Mutating a nanobody against a plant ubiquitin-like domain

The starting design is a nanobody modelled against a ubiquitin-like domain-containing protein from Brassicaceae, which it meets with all three CDR loops and some framework. Structures and binding changes alike are computed, not measured in a laboratory.

Starting nanobody: QVQLQESGGGLVQAGGSLRLSCAASGSISNAVLLGWYRQAPGKQRELVAHSILGIYIHYADSVKGRFTISRDNAKNTVYLQMNSLKPEDTAVYYCNAVFRKGEYPYQSYWGQGTQVTVSS

Target: MQIIVKNMENRNVSLIVRGSTTIENLKAMIEDSEGVPVQMQRLIFSGKQLQDGHTLSHYSIQSGSYIHLVIRLVGGF

In silico complex, binder last:
């Protein structure tokens, strides 16, 4: 399925993923394409921060879903 | 609102060097991200280098060891030192500065671009 990540420059990034894709793996894909370290990423879907250890299907993320990339403050916020 | 203006582009022979400058109309010390992107004709814009929170610097694999991003906060200027230039580096180079605006939408500014042409 295809999802959309809004990056920090307000550009839409399209990624091919599965419902079984983990949040950790999604962050790794974003690091590879957008050059943002995994530890600095916050991913927001429908007002909720996506937590490591869960899948996209856990959050009901579907094809065409829209996710915001936000930079964590130094120290893991 | 911040305005960005690139300079320092031009024609250079392969193996040569250029230093790009990006002058900002306001302070860049609070930028979440300062970066350089490039776009060759018929290709998508690609990341060259960016500095995140002044802590992490990322370079595209194609430019690692050849290009260096830096800044001078007192002059509100971002630099890209480009060494060992190759014809594949030919592109329009864009400066980008991103600021926090609330929680989700960042405020992103782009320059108009500067042409870099590397001849063999």
């Amino acid at each position: 399925m295809q999802i959309i990540v809004k990056n920090m420059e307000n550009r839409n990034v399209s990624l091919i993923v599965r419902g079984s894709t983990t949040i950790e793996n999604l962050k790794a894909m974003i690091e590879d394409s957008e050059g943002v370290p995994v530890q600095m990423q916050r991913l927001i879907f429908s007002g909720k921060q996506l937590q490591d250890g869960h899948t996209l299907s856990h959050y009901s993320i579907q094809s065409g879903s829209y996710i915001h990339l936000v930079i964590r403050l130094v120290g893991g916020f | 609102q911040v305005q960005l203006q690139e300079s320092g582009g031009g024609l250079v022979q392969a193996g040569g060097s250029l230093r790009l400058s990006c002058a900002a109309s306001g302070s860049i010390s609070n930028a979440v991200l300062l970066g350089w992107y490039r776009q060759a004709p018929g290709k998508q814009r690609e990341l060259v280098a960016h500095s995140i929170l002044g802590i992490y610097i990322h370079y595209a694999d194609s430019v690692k060891g050849r290009f260096t991003i830096s800044r001078d906060n007192a002059k509100n200027t971002v630099y890209l030192q480009m060494n060992s230039l190759k014809p594949e580096d030919t592109a329009v180079y864009y400066c980008n500065a991103v600021f926090r605006k609330g929680e989700y939408p960042y405020q992103s500014y782009w320059g108009q671009g500067t042409q870099v042409t590397v001849s063999s």

Numbering is sequential along each chain, not by an antibody scheme, and residues are the nanobody's unless marked as the target's. CDR1 touches target M8 and I71, while CDR2 covers target G35, V36, P37, M40 and I71. CDR3 lies across hydrophobic target M8, I44 and V70, and framework Y37 and W110 meet the acidic target E9.

1. What does Y56H/H58Y do in CDR2? Predicted binding is about the same, so the starting design remains the running best. H56 takes over tyrosine's contacts with target P37 and M40, and Y58 rests on target G35 as histidine did. One ring seems able to stand in for the other.

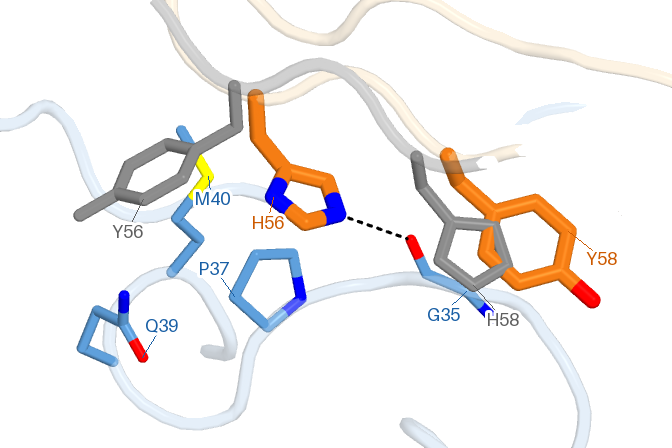
Y56H/H58Y beside target G35, P37, Q39 and M40, with old side chains gray, new ones orange and target residues blue. Only one of the repeated predictions is pictured each time, with dashes for its possible hydrogen bonds; some don't hold up in repeat predictions, and the text doesn't count them.

2. How does Y56N/R100V/Y106V fare? It ranks lower and is dropped. It removes the ring lying on target P37 and M40, an arginine grazing target L73, and the CDR3 ring against target M8 and V70. Lost aromatic packing is a plausible cause, but the variant cannot be placed reliably.

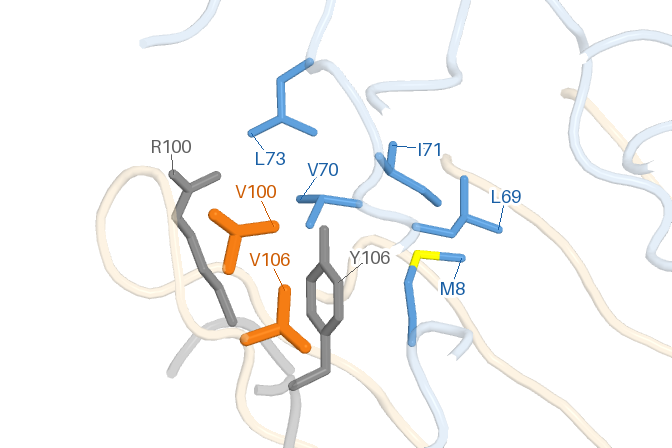
Y106V and R100V near target M8, V70, I71 and L73.

3. What follows from I55L/Y106L? The pair is predicted to impair binding. I55 in CDR2 has no consistent partner, whereas Y106 both packs and hydrogen-bonds to the backbone of target I71. Leucine has no hydroxyl for such a bond, which may matter, though its own contacts are uncertain.

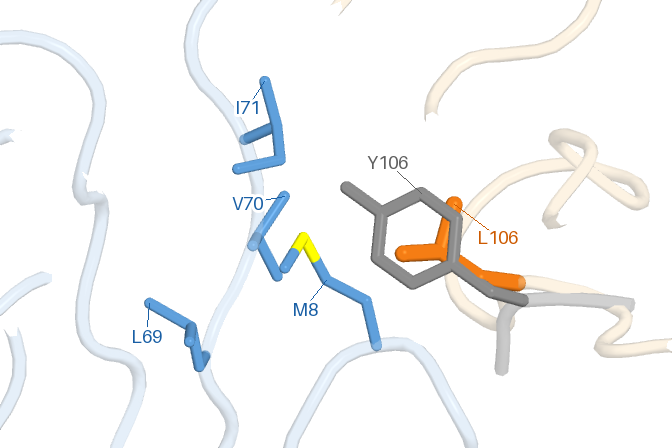
Y106L overlaid on the earlier pose, with target M8, L69, V70 and I71.

4. Where does L53Y/E103L rank? It comes out roughly level and is not kept. At position 53, tyrosine retains target I71 and trades target M40 for L73. In CDR3, leucine settles against target V70, where glutamate only brushed target R42 and V70. These rearrangements bring no clear net gain.

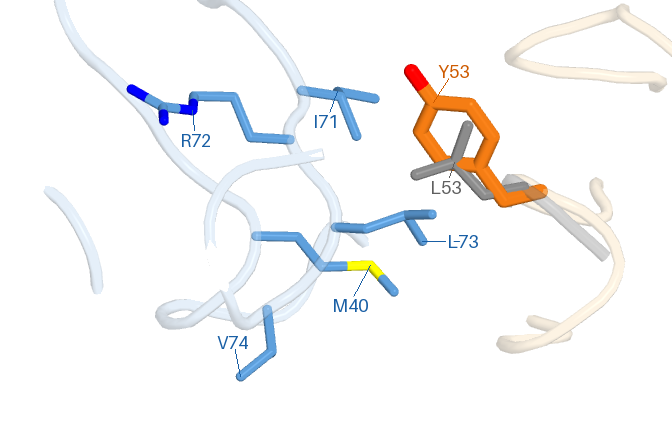
L53Y among target M40, I71, R72 and L73.

5. What is the effect of L33K/Q107E? It is predicted to improve binding and becomes the running best. In CDR1, lysine's long hydrocarbon stem preserves leucine's contact with target M8, while its positive tip adds a salt bridge to target E9. Position 107 has no lasting contact before or after, so K33 is the likelier contributor, although the pair is not separated.

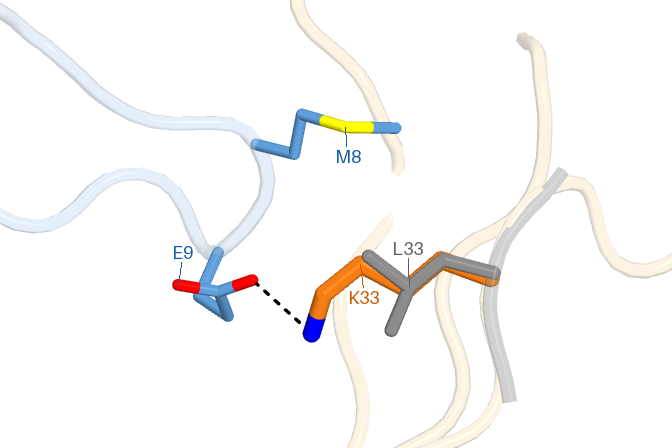
L33K next to target M8 and E9.

6. How does K33T/Y56L/N96D/Y104R compare? It ranks far lower, with no dependable binding geometry. The lysine that bridges to target E9 goes, and an acid arrives nearby. The rings against target P37 and M40 and against target H68 and V70 go too, leaving several possible causes.

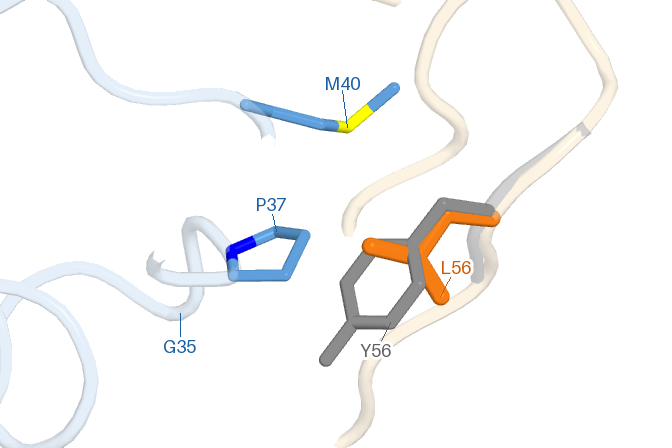
Y56L overlaid on the earlier pose, with target G35, P37 and M40.

7. What happens with I52P/Y56L/Y106G/S108T? Much weaker binding is predicted. I52 had nestled among target V36, M40 and I71, and S108 had touched target E9. Proline may distort CDR2 just as two interface tyrosines are removed, but the new arrangement is too uncertain to tell.

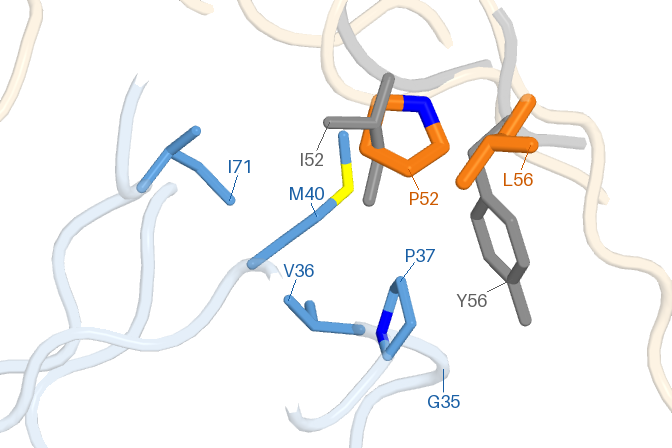
I52P and Y56L overlaid on the earlier pose, with target V36, P37, M40 and I71.

8. What does Y106R/S108A do in CDR3? The design is predicted to bind more weakly. A108 still touches target E9, but R106 keeps neither tyrosine's packing with target M8 and V70 nor its hydrogen bonds. Elsewhere, L53 leaves target I71 and Y37 gains target R11. A charged side chain probably suits the hydrophobic patch poorly.

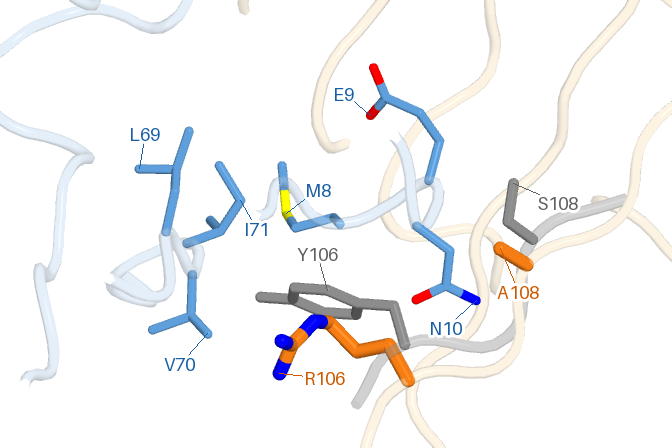
Y106R/S108A with target M8, E9, N10, V70 and I71.

9. How does I52L/N96D turn out? It ranks higher, and both mutations join the running best. L52 touches the same target V36, M40 and I71 as isoleucine. In CDR3, D96 puts a negative charge near target E9, which asparagine only skimmed, and this would normally be unfavorable. K33 and V98 gain packing against target E9 as Y37 loses it, but the contacts do not clearly explain the result.

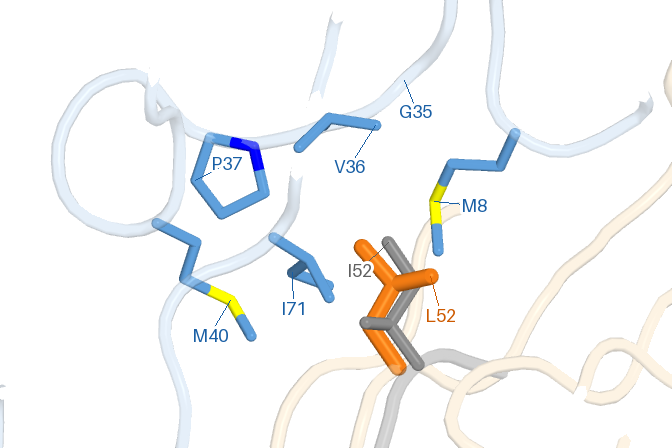
I52L amid target M8, V36, M40 and I71.

10. What comes of K33I/Y56L/V98N/Y106F? It is predicted to impair binding greatly, and no trustworthy complex emerges. Isoleucine cannot form the salt bridge to target E9, and phenylalanine lacks tyrosine's hydroxyl. Position 56 loses its ring, and position 98, beside target M8 and E9, turns polar. Any of these could contribute.

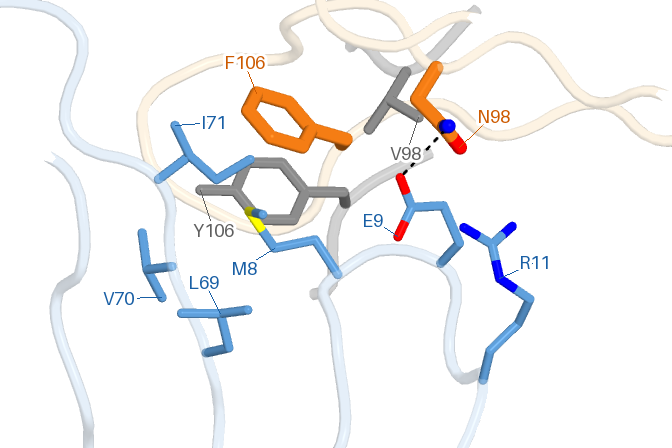
Y106F and V98N near target M8, E9, V70 and I71.

11. Where does K33L/R100E/Y104I/P105Y land? It ranks lower than the running best. E100 forms a salt bridge with target R72, and Y105 reaches target H68. However, position 33 loses its bridge to target E9, position 100 its hydrogen bond to the backbone of target I71, and position 104 its contact with target I44. The new contacts apparently do not repay the losses.

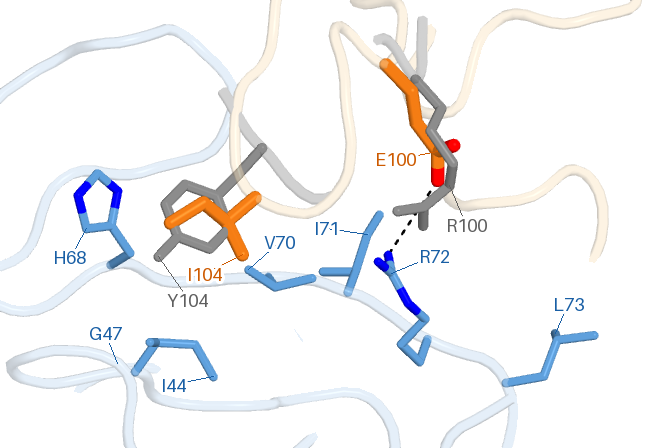
Y104I and R100E with target I44, H68, V70, I71 and R72.

12. What is predicted for Y104I/S108H? This variant is expected to bind far more weakly. Tyrosine spanned target I44, H68 and V70, but I104 keeps only target H68. H108 adds a hydrogen bond to the backbone of target E9, yet K33 loses its packing with target M8 and E9. The bulkier histidine may crowd that loop, though neither mutation is tested alone.

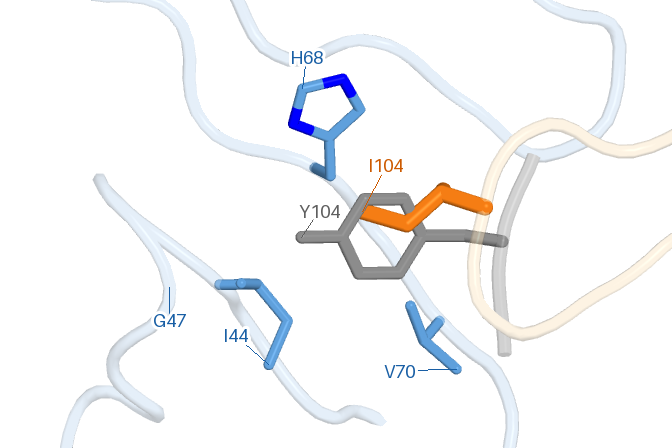
Y104I facing target I44, G47, H68 and V70.

13. How does K33L/Y106N perform? It ranks much lower. Leucine cannot pair with the charge of target E9, and small, polar asparagine replaces the ring covering target M8 and V70. Losing both together may explain the drop, but the variant's placement is unresolved.

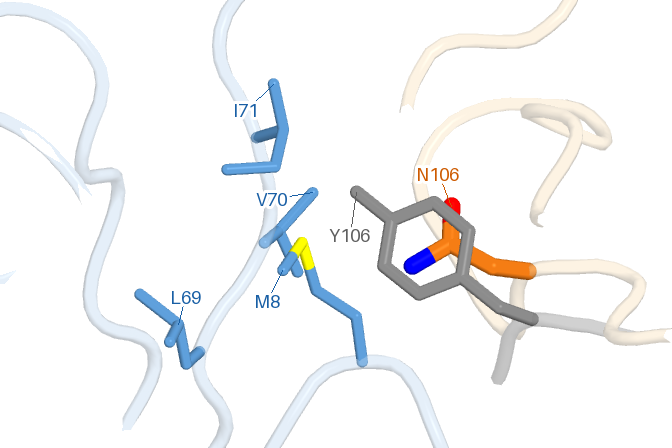
Y106N beside target M8, L69, V70 and I71.

14. What does V32I/K33I/L52M/R100A bring? A large loss of binding is predicted, and the new contacts cannot be read reliably. V32I and L52M reshape hydrophobic side chains that touched target M8 and M40, respectively. The other mutations remove the lysine paired with target E9 and the arginine bonded to target I71, plausibly the costlier changes.

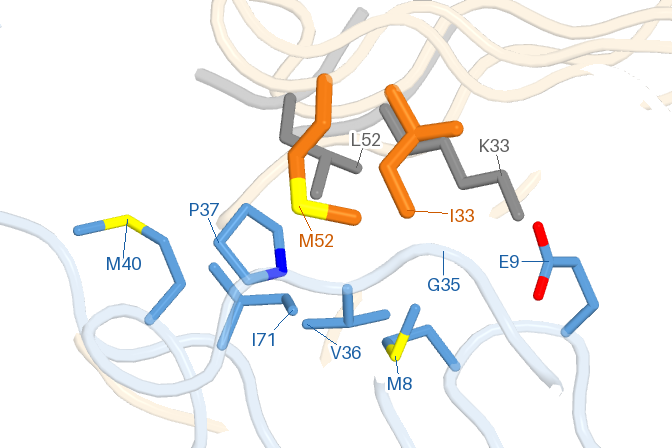
L52M and K33I near target M8, E9, V36, M40 and I71.

15. How does R100Q/Y104I/Y106S fare? It is predicted to bind more tightly and becomes the running best. Q100 keeps the hydrogen bond to target I71 and now lies against target V70 and I71. I104 only grazes target V70. S106 gives up the ring's packing but bonds to the backbone of target M8 and keeps its own backbone bond to target N10. With E103 reaching target R42 and P105 meeting target H68, CDR3 seems to compensate as a whole.

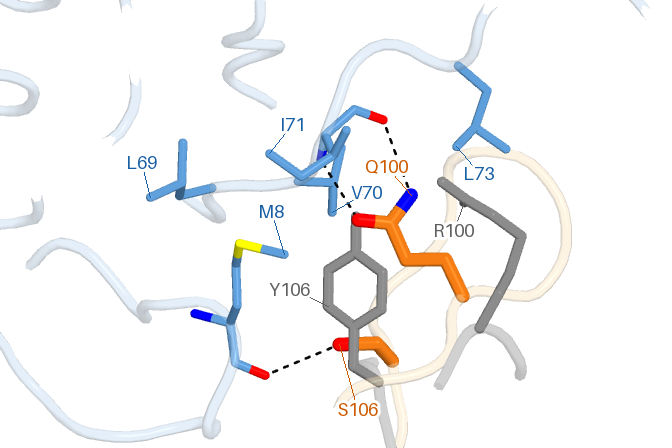
Y106S and R100Q with target M8, V70, I71 and L73.

16. What results from H50L/Y56R/D96Q/S106G? The design ranks far lower and has no well-defined position on the target. D96Q removes a like charge near target E9, but the side chains at 50 and 106 can no longer bond to the backbone of target G35 and M8. Arginine also replaces the ring on target P37 and M40. These effects cannot be disentangled.

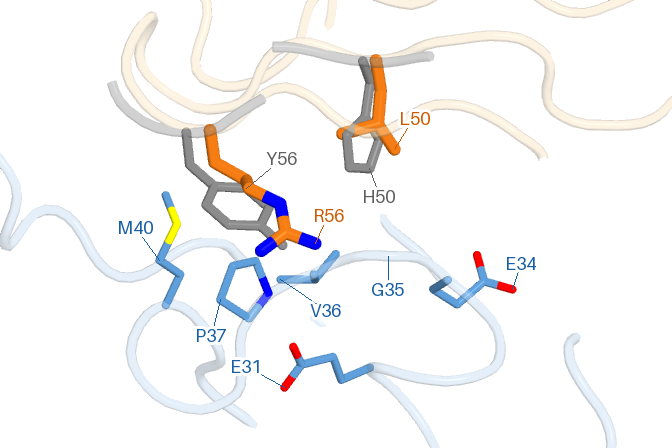
Y56R and H50L near target E34, G35, P37 and M40.

17. What does I55V/H58G/P105E/S106Y do? It is predicted to improve binding and is carried forward. Restored Y106 again covers target M8 and V70 and bonds to target I71, while Q100 lets go of target V70 and I71. V55 gains target L73, L53 gains target R72 and L73, and I104 reaches target I44. This added packing may outweigh the contacts that positions 58 and 105 lose with target G35 and H68.

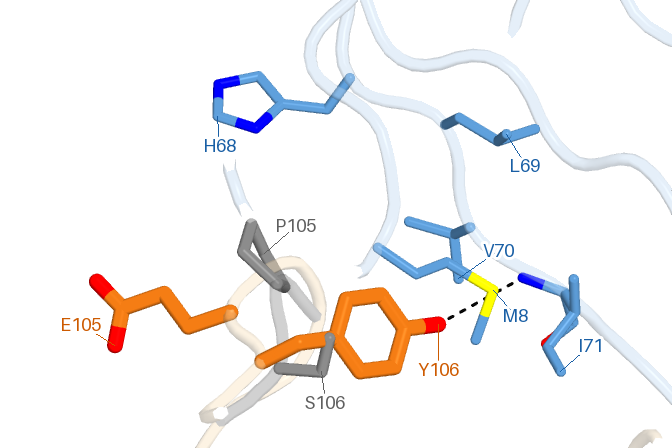
S106Y and P105E beside target M8, H68, V70 and I71.

The overall best is the design from trial 17, which ranks far higher than the start and has a confidently predicted interface. It carries L33K/I52L/I55V/H58G/N96D/R100Q/Y104I/P105E/Q107E.

Final nanobody: QVQLQESGGGLVQAGGSLRLSCAASGSISNAVKLGWYRQAPGKQRELVAHSLLGVYIGYADSVKGRFTISRDNAKNTVYLQMNSLKPEDTAVYYCDAVFQKGEIEYESYWGQGTQVTVSS

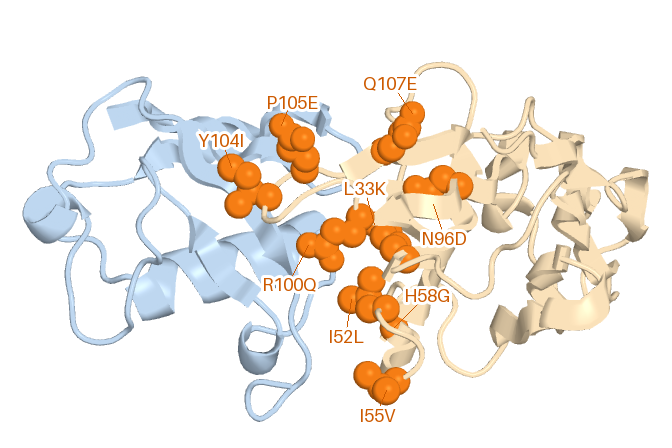
The whole final complex, with the target pale blue, the nanobody pale orange and side chains that differ from the start as orange spheres.

The predictions favor a binder that combines hydrophobic coverage with a positive partner for target E9. K33 supplies that charge while also touching target M8, supported by Y37, V98, a small S108 and W110. In CDR2, they favor a hydrogen bond from H50 to target G35, aliphatic side chains at 52, 53 and 55 over target V36, M40, I71 and L73, and a ring at 56 against target P37. In CDR3, they favor hydrophobic contact from 104 to target I44, H68 and V70, and a tyrosine at 106 that both packs and hydrogen-bonds.

The changes to avoid are removing K33, putting a nonaromatic residue at 56, and most replacements of Y106, although all were tried only alongside other mutations. Context matters: S106 and I104 rank higher only in designs that also carry Q100, so the CDR3 positions are best judged together.